# A nanobody against a bacterial DUF3024 protein

The starting design was a nanobody that laid its CDR3 loop along the strands of a bacterial DUF3024 domain-containing protein. Every structure and outcome here was computed, and no binding was ever measured.

Target sequence: MATKANIKIRDFSDTDVWTVRQTLDERWGKDKTDIQLADVEVRLRSADRELSTCPALFWEYKDSNFVIFKIGRSTYKTQFYYKGRDQYGTEVPSFDNVLDCIVTVLQVHADLERDKAQQSE

Starting nanobody: QVQLQESGGGLVQAGGSLRLSCAASGIAFSDVNIAWYRQTPGKQRERIAIIRTSGKIEYVDSVKGRFTISRDDAKNTMYLQMNSLIPEDTAVYYCNLSMPFVNIRVSFWGRGTQVTVSS

A model of the two together, with the target as the first chain:
């Protein structure tokens, strides 16, 4: 029997959400972000004709919007958007755990903030 | 935080009407696509009505002429007016907001409200 091409991706675990919560609190302090469960629609491969719907964690911090989304059962991607238009990702194509994923995207964001602060001098 | 809450579902006889509401907070409607979806057990969630950021409104054929999506930006609330209901309209109805970003669209869902149309 043929199965569908799309594989259902399970939602984030409570542990995943907790890990992201703790990491954001450590980075920016308590009550500075609200993590929200969301979905992303994304073309996972450039040749795909259809968008895939992936579970996501979304939050905002100042001018930045962040997403972590699952592209597999234990496979995560992340990116953020500055002022809603400039997309920033990581150099890692995907992560096998949410902690490495959130730590890495926050480091990319921190580098952006340093670069911007230097430009304003 | 984006929050969505549907209301207005319930039991109605065929031929009747319902108005669903979805109150939103944490985002202005002008920046997002707003939509209603429905889902019957064992089937995929289906988008039935949408207002795009451009203001363009689209319906699937099965509800066109019977359902009307609208919004009240001052109350940050969207509506689905459902007229001439038939038993096939029985489903859980979800409101949806989606933010278009470069290369992705981020969607937020309400918890859903049950609509049951009896014959």
């Amino acid at each position: 029997m043929a199965t569908k091409a799309n594989i259902k991706i399970r939602d984030f675990s409570d542990t995943d959400v907790w890990t992201v919560r703790q990491t954001l609190d450590e980075r920016w302090g308590k009550d500075k972000t609200d993590i929200q469960l969301a979905d992303v629609e994304v073309r996972l491969r450039s040749a795909d004709r259809e968008l895939s719907t992936c579970p996501a964690l979304f939050w905002e911090y100042k001018d930045s919007n962040f997403v972590i989304f699952k592209i597999g059962r234990s496979t995560y991607k992340t990116q953020f958007y500055y002022k809603g238009r400039d997309q920033y990702g990581t150099e890692v194509p995907s992560f096998d755990n949410v902690l490495d994923c959130i730590v890495t995207v926050l480091q990319v964001h921190a580098d952006l903030e340093r670069d911007k602060a230097q430009q304003s001098e | 935080q984006v929050q969505l809450q549907e209301s207005g579902g319930g039991l109605v006889q065929a031929g009747g009407s319902l108005r669903l509401s979805c109150a939103a907070s944490g985002i202005a409607f002008s920046d997002v696509n707003i939509a209603w979806y429905r889902q019957t057990p064992g089937k995929q969630r289906e988008r039935i009505a949408i207002i795009r950021t451009s203001g363009k409104i689209e319906y699937v054929d099965s509800v066109k002429g019977r359902f009307t999506i609208s919004r009240d930006d001052a109350k940050n609330t969207m509506y689905l007016q459902m007229n001439s209901l038939i038993p096939e309209d029985t489903a859980v109805y979800y409101c949806n907001l989606s933010m278009p970003f470069v290369n992705i669209r981020v969607s937020f869902w309400g918890r859903g409200t049950q609509v049951t149309v009896s014959s």

Numbering runs sequentially along each chain, without an antibody scheme. All residues named from D34 to Q87 are the target's, and the rest are the binder's.

The binder's R105 and S107 paired backbone to backbone with the target's E41 and D39. Its M99, F101, V106 and F108 gathered around the target's F58, while framework residues Q1, V2 and W109 reached Q36 and D39. Each step altered the best design so far, the parent.

## Around the target's F58

The first step made V106Y and F108Y. Both old side chains touched the target's F58, and F108 also met Q36 and A38. The design ranked far lower. No reliable pose emerged, so crowding by the larger, more polar tyrosines was only a guess.

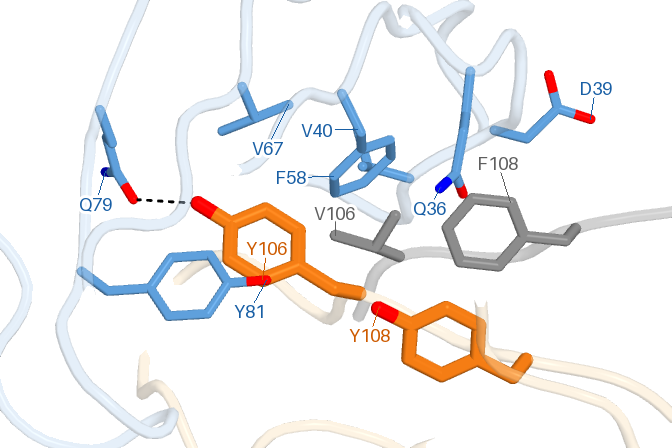
V106Y and F108Y near the target's Q36, V40 and F58, with old side chains gray, new ones orange and target residues blue. In every panel, a dashed line is a polar contact in that particular model; some don't hold up in repeat predictions, and the text doesn't count them.

Next came F101W and V106H, where F101 had rested against F58, N65, Y81 and G84, and V106 against F58. This pair also ranked far lower and could not be placed with confidence. Both steps had enlarged V106, a possible common cause, though neither isolated it.

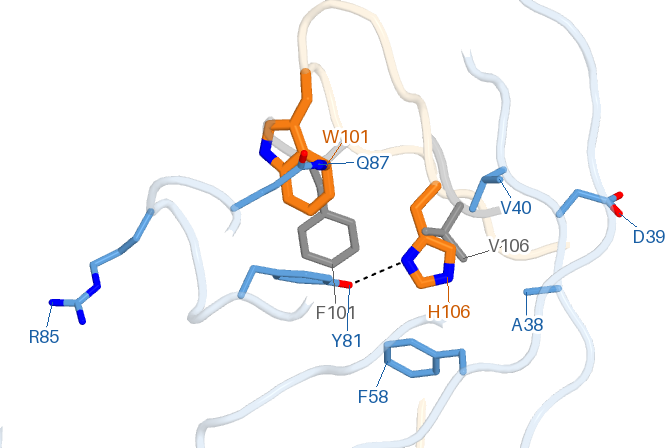
V106H and F101W near the target's V40, F58 and Y81.

R105E and F108M replaced an arginine salt-bridged to E41 and the ring lying on Q36, A38 and F58. The result ranked lower. The pose shifted: E105 paired with the backbone of the target's R43, and M108 met V40 and F58. The reversed charge may have pushed the loop away from acidic E41.

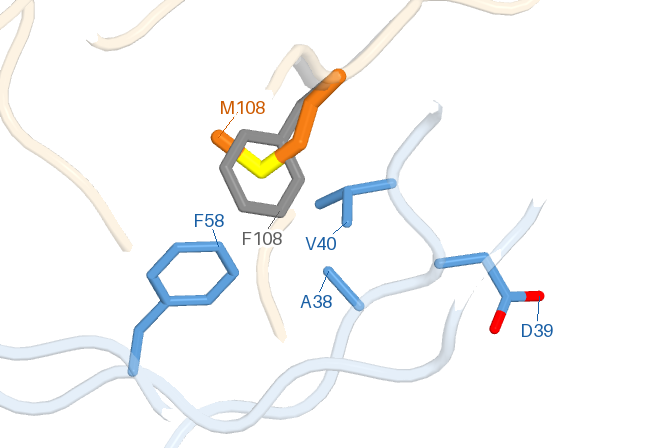
F108M by the target's A38, V40 and F58, with the old binder laid onto the new pose.

The following step combined M99I, F101Y, I104L and F108T. M99, F101 and F108 had shared F58, while I104 touched V42, V67 and Y81. It fell below the parent. I99 kept F58, Y101 added a hydrogen bond to N65, and L104 reached V40, V42 and F69. But T108 only grazed Q36 and A38, so losing the ring's broad surface plausibly outweighed any gains.

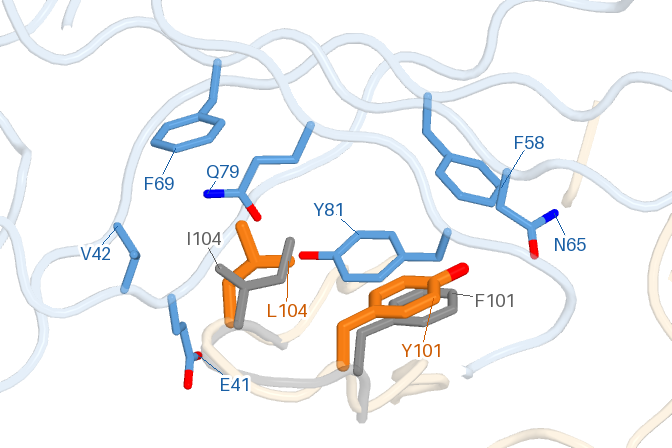
I104L and F101Y near the target's V42, F58, N65 and F69.

## The patch at V40, V42 and F69

I104L appeared again, now with M99Y, F101L and R105I. These replaced the contact with V42, V67 and Y81, two side chains on F58, and the salt bridge to E41. The design ranked higher and became the parent. L104 lay against V40, V42 and F69, L101 met Y81 and Q87, and Y99 brushed Y81. I105 kept the backbone bond to E41, so the salt bridge was dispensable here. Leucine may have suited the nonpolar patch, but the credit was shared.

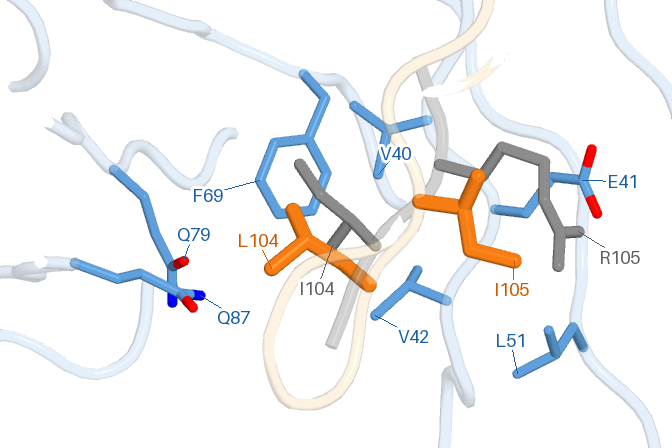
I104L and R105I near the target's V40, E41, V42 and F69.

Then came V102I, N103S, L104W and V106I. In the parent, V102 bonded through its backbone to Q87, N103 skimmed E41 and V42, L104 covered the patch, and V106 touched V67. The ranking dropped far lower. I102 and I106 added contacts and S103 stayed marginal, while W104 bonded to Q79 but missed F69. Tryptophan was perhaps too bulky to sit as leucine had.

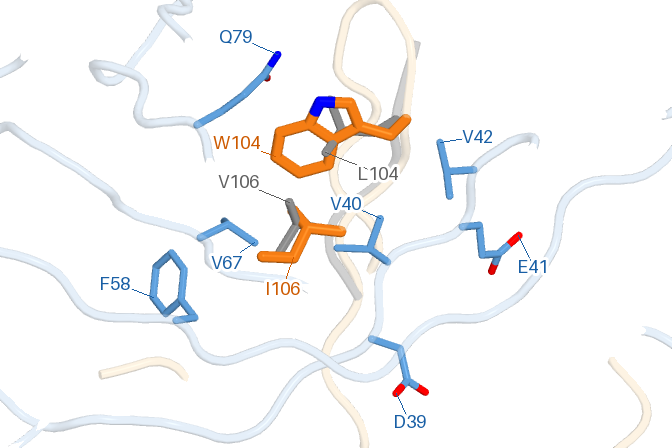
L104W and V106I near the target's V40, V42, F58, V67 and Q79.

## The D39 strand and the loop's tip

V102A and S107L changed the residue bonded to Q87 and the serine paired with D39. This design ranked higher and took over as parent. In a shifted pose, A102 nestled against Y81 and R85 and bonded to the backbone of G84. L107 kept the strand pairing and stretched across D39 and E41. Even acidic side chains have carbon stems, which the leucine may have usefully covered.

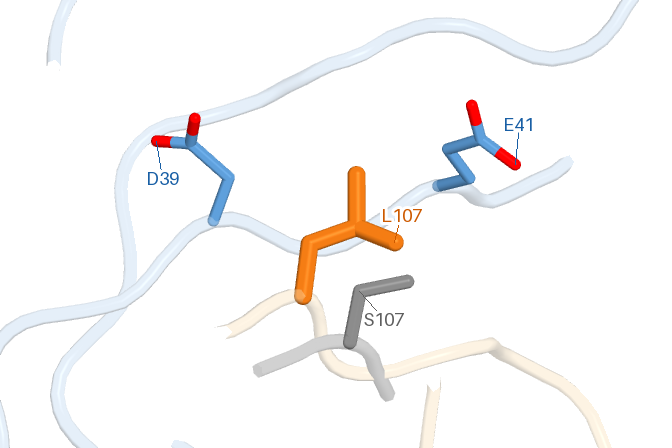
S107L beside the target's D39 and E41.

S98G and A102P followed. S98 had no steady target contact, while A102 touched Y81, R85 and G84. The pair ranked higher still and was carried forward. G98 remained out of contact, P102 held Y81 and R85 without the G84 bond, and L104 gained Y81. Proline restricts the backbone and glycine permits unusual turns, so a better loop shape was a plausible reason.

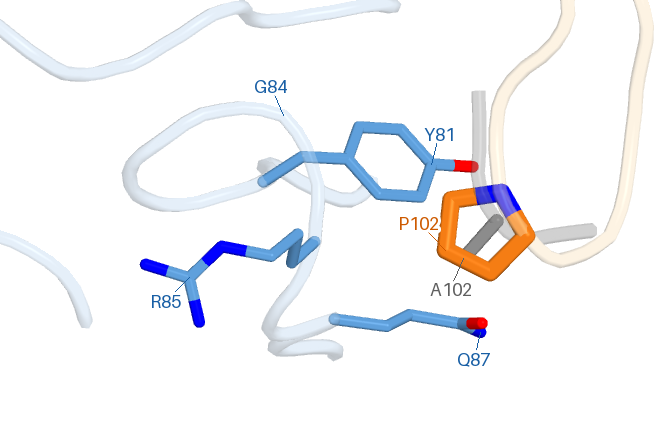
A102P by the target's Y81, G84, R85 and Q87.

Y99R and I105T replaced a tyrosine now lying on F58 and the isoleucine paired with E41. The ranking stayed about level, and the parent was kept. R99 formed a salt bridge with E60, and T105 preserved the backbone bond, which seemed to matter more than that side chain.

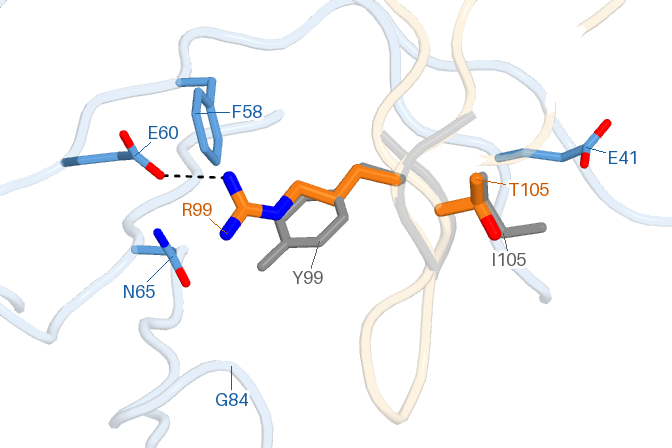
Y99R and I105T near the target's E41, F58 and E60.

P102L and N103T altered the proline on Y81 and R85 and an asparagine that now hydrogen-bonded to Q79 and Y81. Again the design ranked about the same. L102 kept only Y81, while T103 retained both bonds and added one to Q87. The tip apparently accepted alternatives.

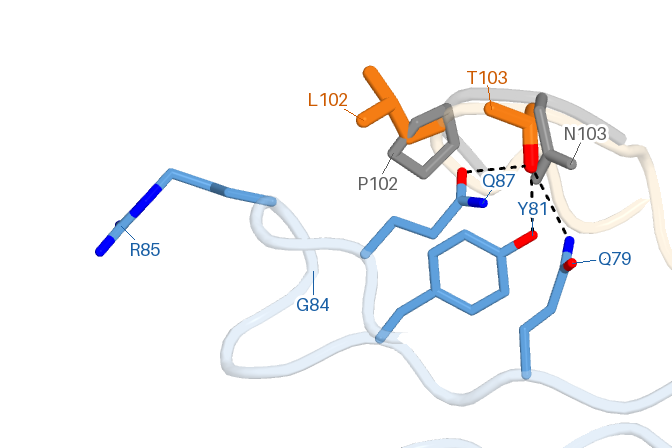
N103T and P102L by the target's Q79, Y81, R85 and Q87.

## Between the patch and Y81

The next step made Y99P and L104G, removing the ring on F58 and the leucine on V40, V42, F69 and Y81. It ranked far lower. The pose moved, P99 met Y81, G104 scarcely reached the target, and P102 lost Y81 and R85. Glycine has no side chain to fill the patch, which probably unseated the loop, though the proline could have contributed.

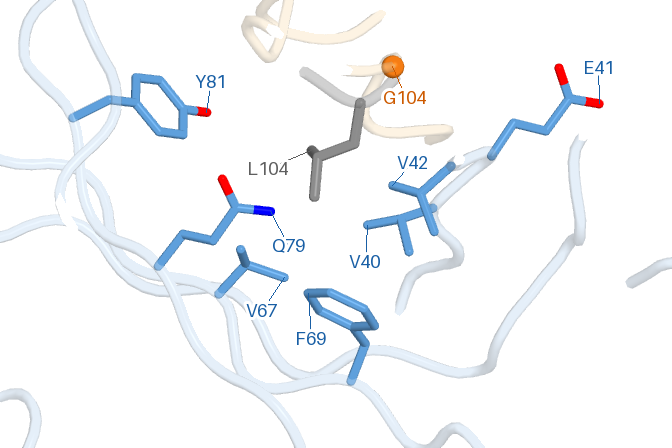
L104G by the target's V40, V42, F69 and Y81.

Y99R returned with N103G, giving up the F58 contact and the side chain bonded to Q79 and Y81. The design held level with the parent. R99 engaged E60 and N65, G103 made little contact, and P102 gained a backbone bond to Y81. The asparagine's bonds were evidently replaceable.

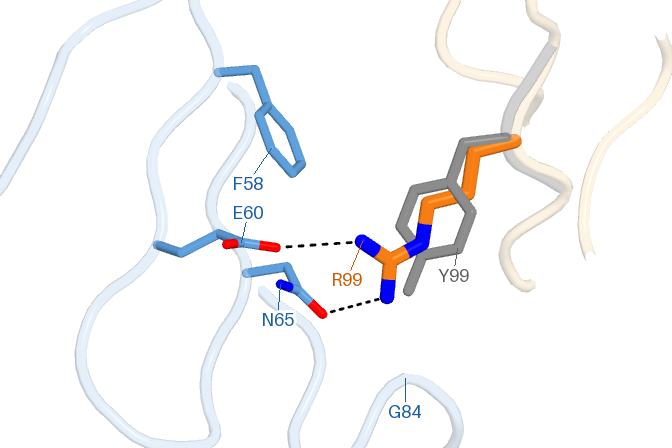
Y99R near the target's F58, E60 and N65.

L104G was then paired with I105D, changing the leucine on the patch and its neighbour opposite E41. This ranked far below the parent. G104 made only glancing contacts, and P102 again left Y81 and R85. D105 kept the backbone bond but set a negative charge beside E41, so repulsion likely compounded the empty patch.

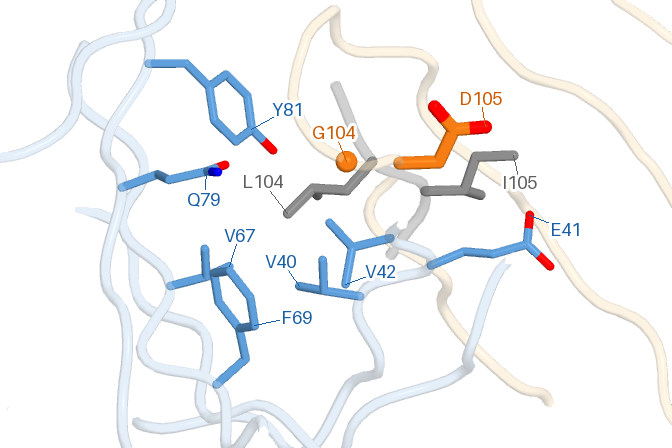
L104G and I105D near the target's V40, E41, V42 and F69.

Y99L and N103Y again changed the residues on F58 and on Q79 and Y81. The ranking hardly moved. L99 kept F58, and Y103 leaned on Q87 without the old hydrogen bonds. Position 103 thus seemed to tolerate very different sizes.

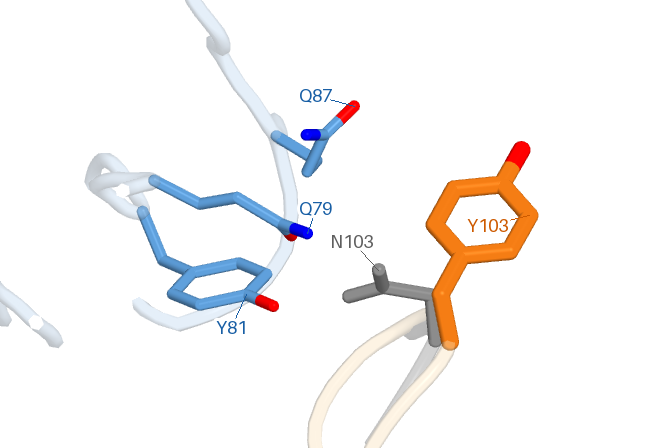
N103Y by the target's Q79, Y81 and Q87.

## Along the paired strands

L104F and L107F put rings in place of the leucines on the patch and on D39 and E41. The design ranked far lower. F107 kept the old contacts, but F104 traded F69 and Y81 for V67 and Q79, and the pose shifted. As with tryptophan, a ring at 104 appeared to be the wrong shape.

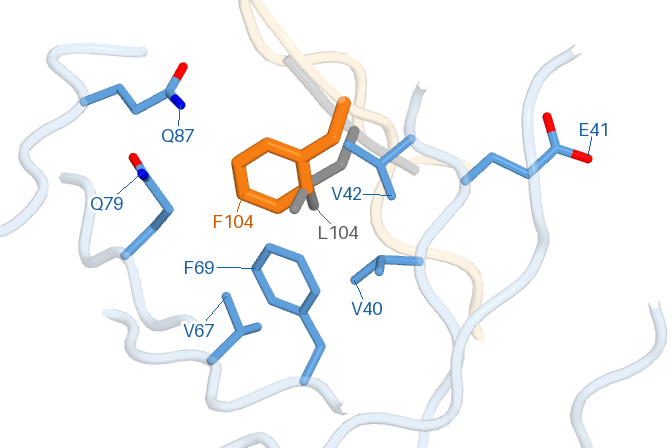
L104F by the target's V40, V42, V67 and F69.

I105L, V106I, L107P and F108Y rewrote the stretch that paired with E41 and D39 and touched F58. It ranked far lower, with no dependable pose to inspect. Proline lacks the backbone NH used in strand pairing, making P107 a suspect, although 106 and 108 had also changed in earlier setbacks.

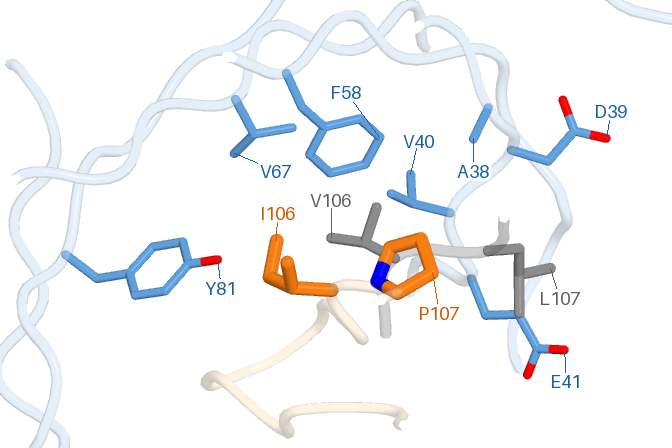
L107P and V106I near the target's D39, E41 and F58.

L104H and L107Y revisited the leucines on the patch and on D39 and E41. Here too the ranking was far lower. Y107 added a hydrogen bond to E41, but H104 kept only V40 and V42, and N103 lost its bonds to Q79 and Y81. A polar ring probably suited the nonpolar patch poorly.

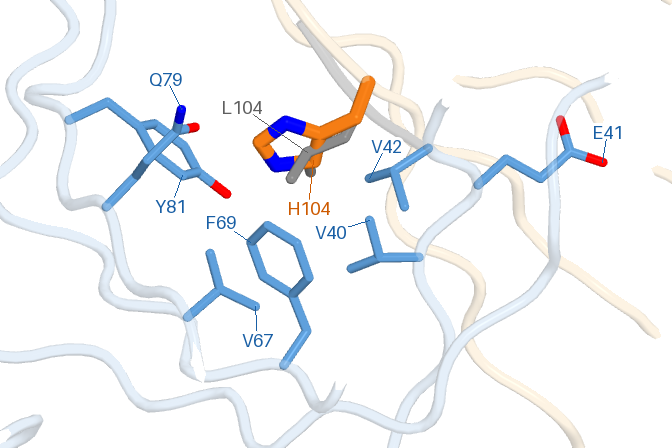
L104H by the target's V40, V42, F69 and Y81.

## Around Y81 and Q87

L101V and P102Y changed two residues on Y81, which also touched G84 and R85 respectively. The pair ranked lower. V101 retained only Y81, Y102 turned to R85 and Q87, and L104 lost V40. The shorter valine may have supported the loop less well.

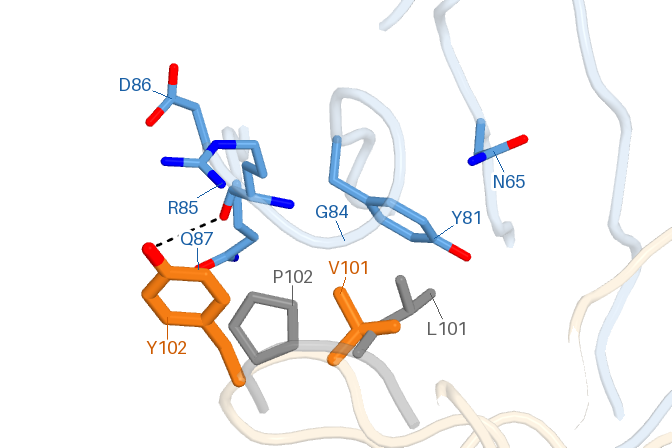
P102Y and L101V near the target's Y81, G84, R85 and Q87.

P102Y recurred with A28S, Y99L and N103D. A28, in CDR1, had no steady contact, Y99 touched F58, P102 met Y81 and R85, and N103 bonded to Q79 and Y81. The design ranked about even with the parent. S28 stayed clear, L99 kept F58, Y102 met Y81 and Q87, and D103 bonded to Q79, Y81 and Q87. Tyrosine could therefore be accommodated, which cast some suspicion on L101V in the previous step.

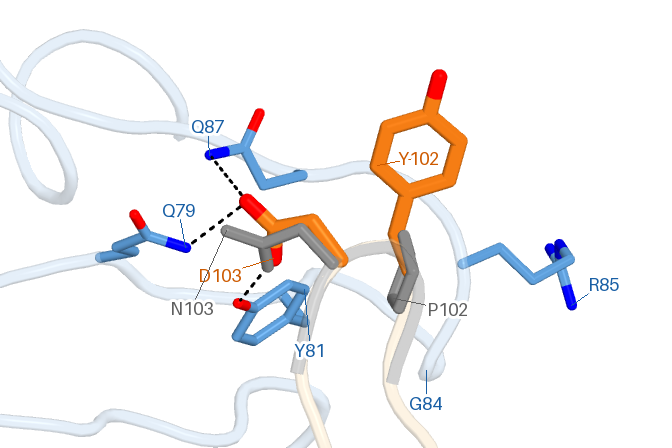
N103D and P102Y by the target's Q79, Y81 and Q87.

## What this target wants

The best design came from the S98G and A102P step. It ranked far higher than the start, with a confidently predicted interface, and carried S98G, M99Y, F101L, V102P, I104L, R105I and S107L.

Final nanobody: QVQLQESGGGLVQAGGSLRLSCAASGIAFSDVNIAWYRQTPGKQRERIAIIRTSGKIEYVDSVKGRFTISRDDAKNTMYLQMNSLIPEDTAVYYCNLGYPLPNLIVLFWGRGTQVTVSS

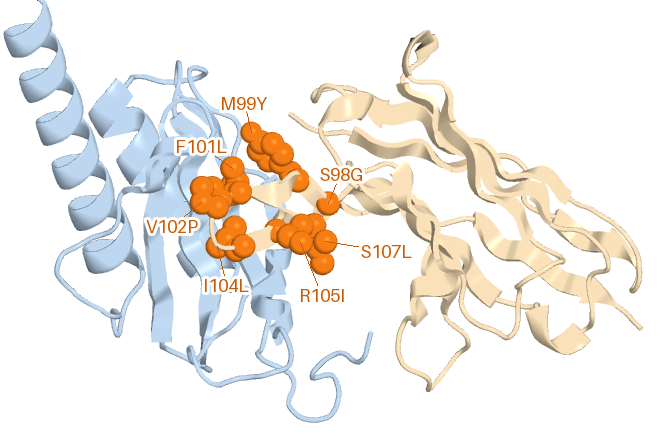
The final complex, with the target pale blue, the binder pale orange and side chains that differ from the start as orange spheres.

The predictions favored a CDR3 that paired with the target's D39 and E41 through the backbone of 107 and 105, with leucine at 107 and an uncharged residue at 105. They favored leucine at 104 on V40, V42, F69 and Y81, and V106 and F108 against F58. At the tip they favored L101 and P102 on Y81, together with G98, while 99 and 103 accepted varied side chains.

They disfavored glycine or rings at 104, acids at 105, proline or rings at 107, and replacements of V106 or F108, although each was tested only alongside other substitutions. Overall, well-fitted nonpolar side chains and intact strand pairing seemed to count for more than extra hydrogen bonds or salt bridges.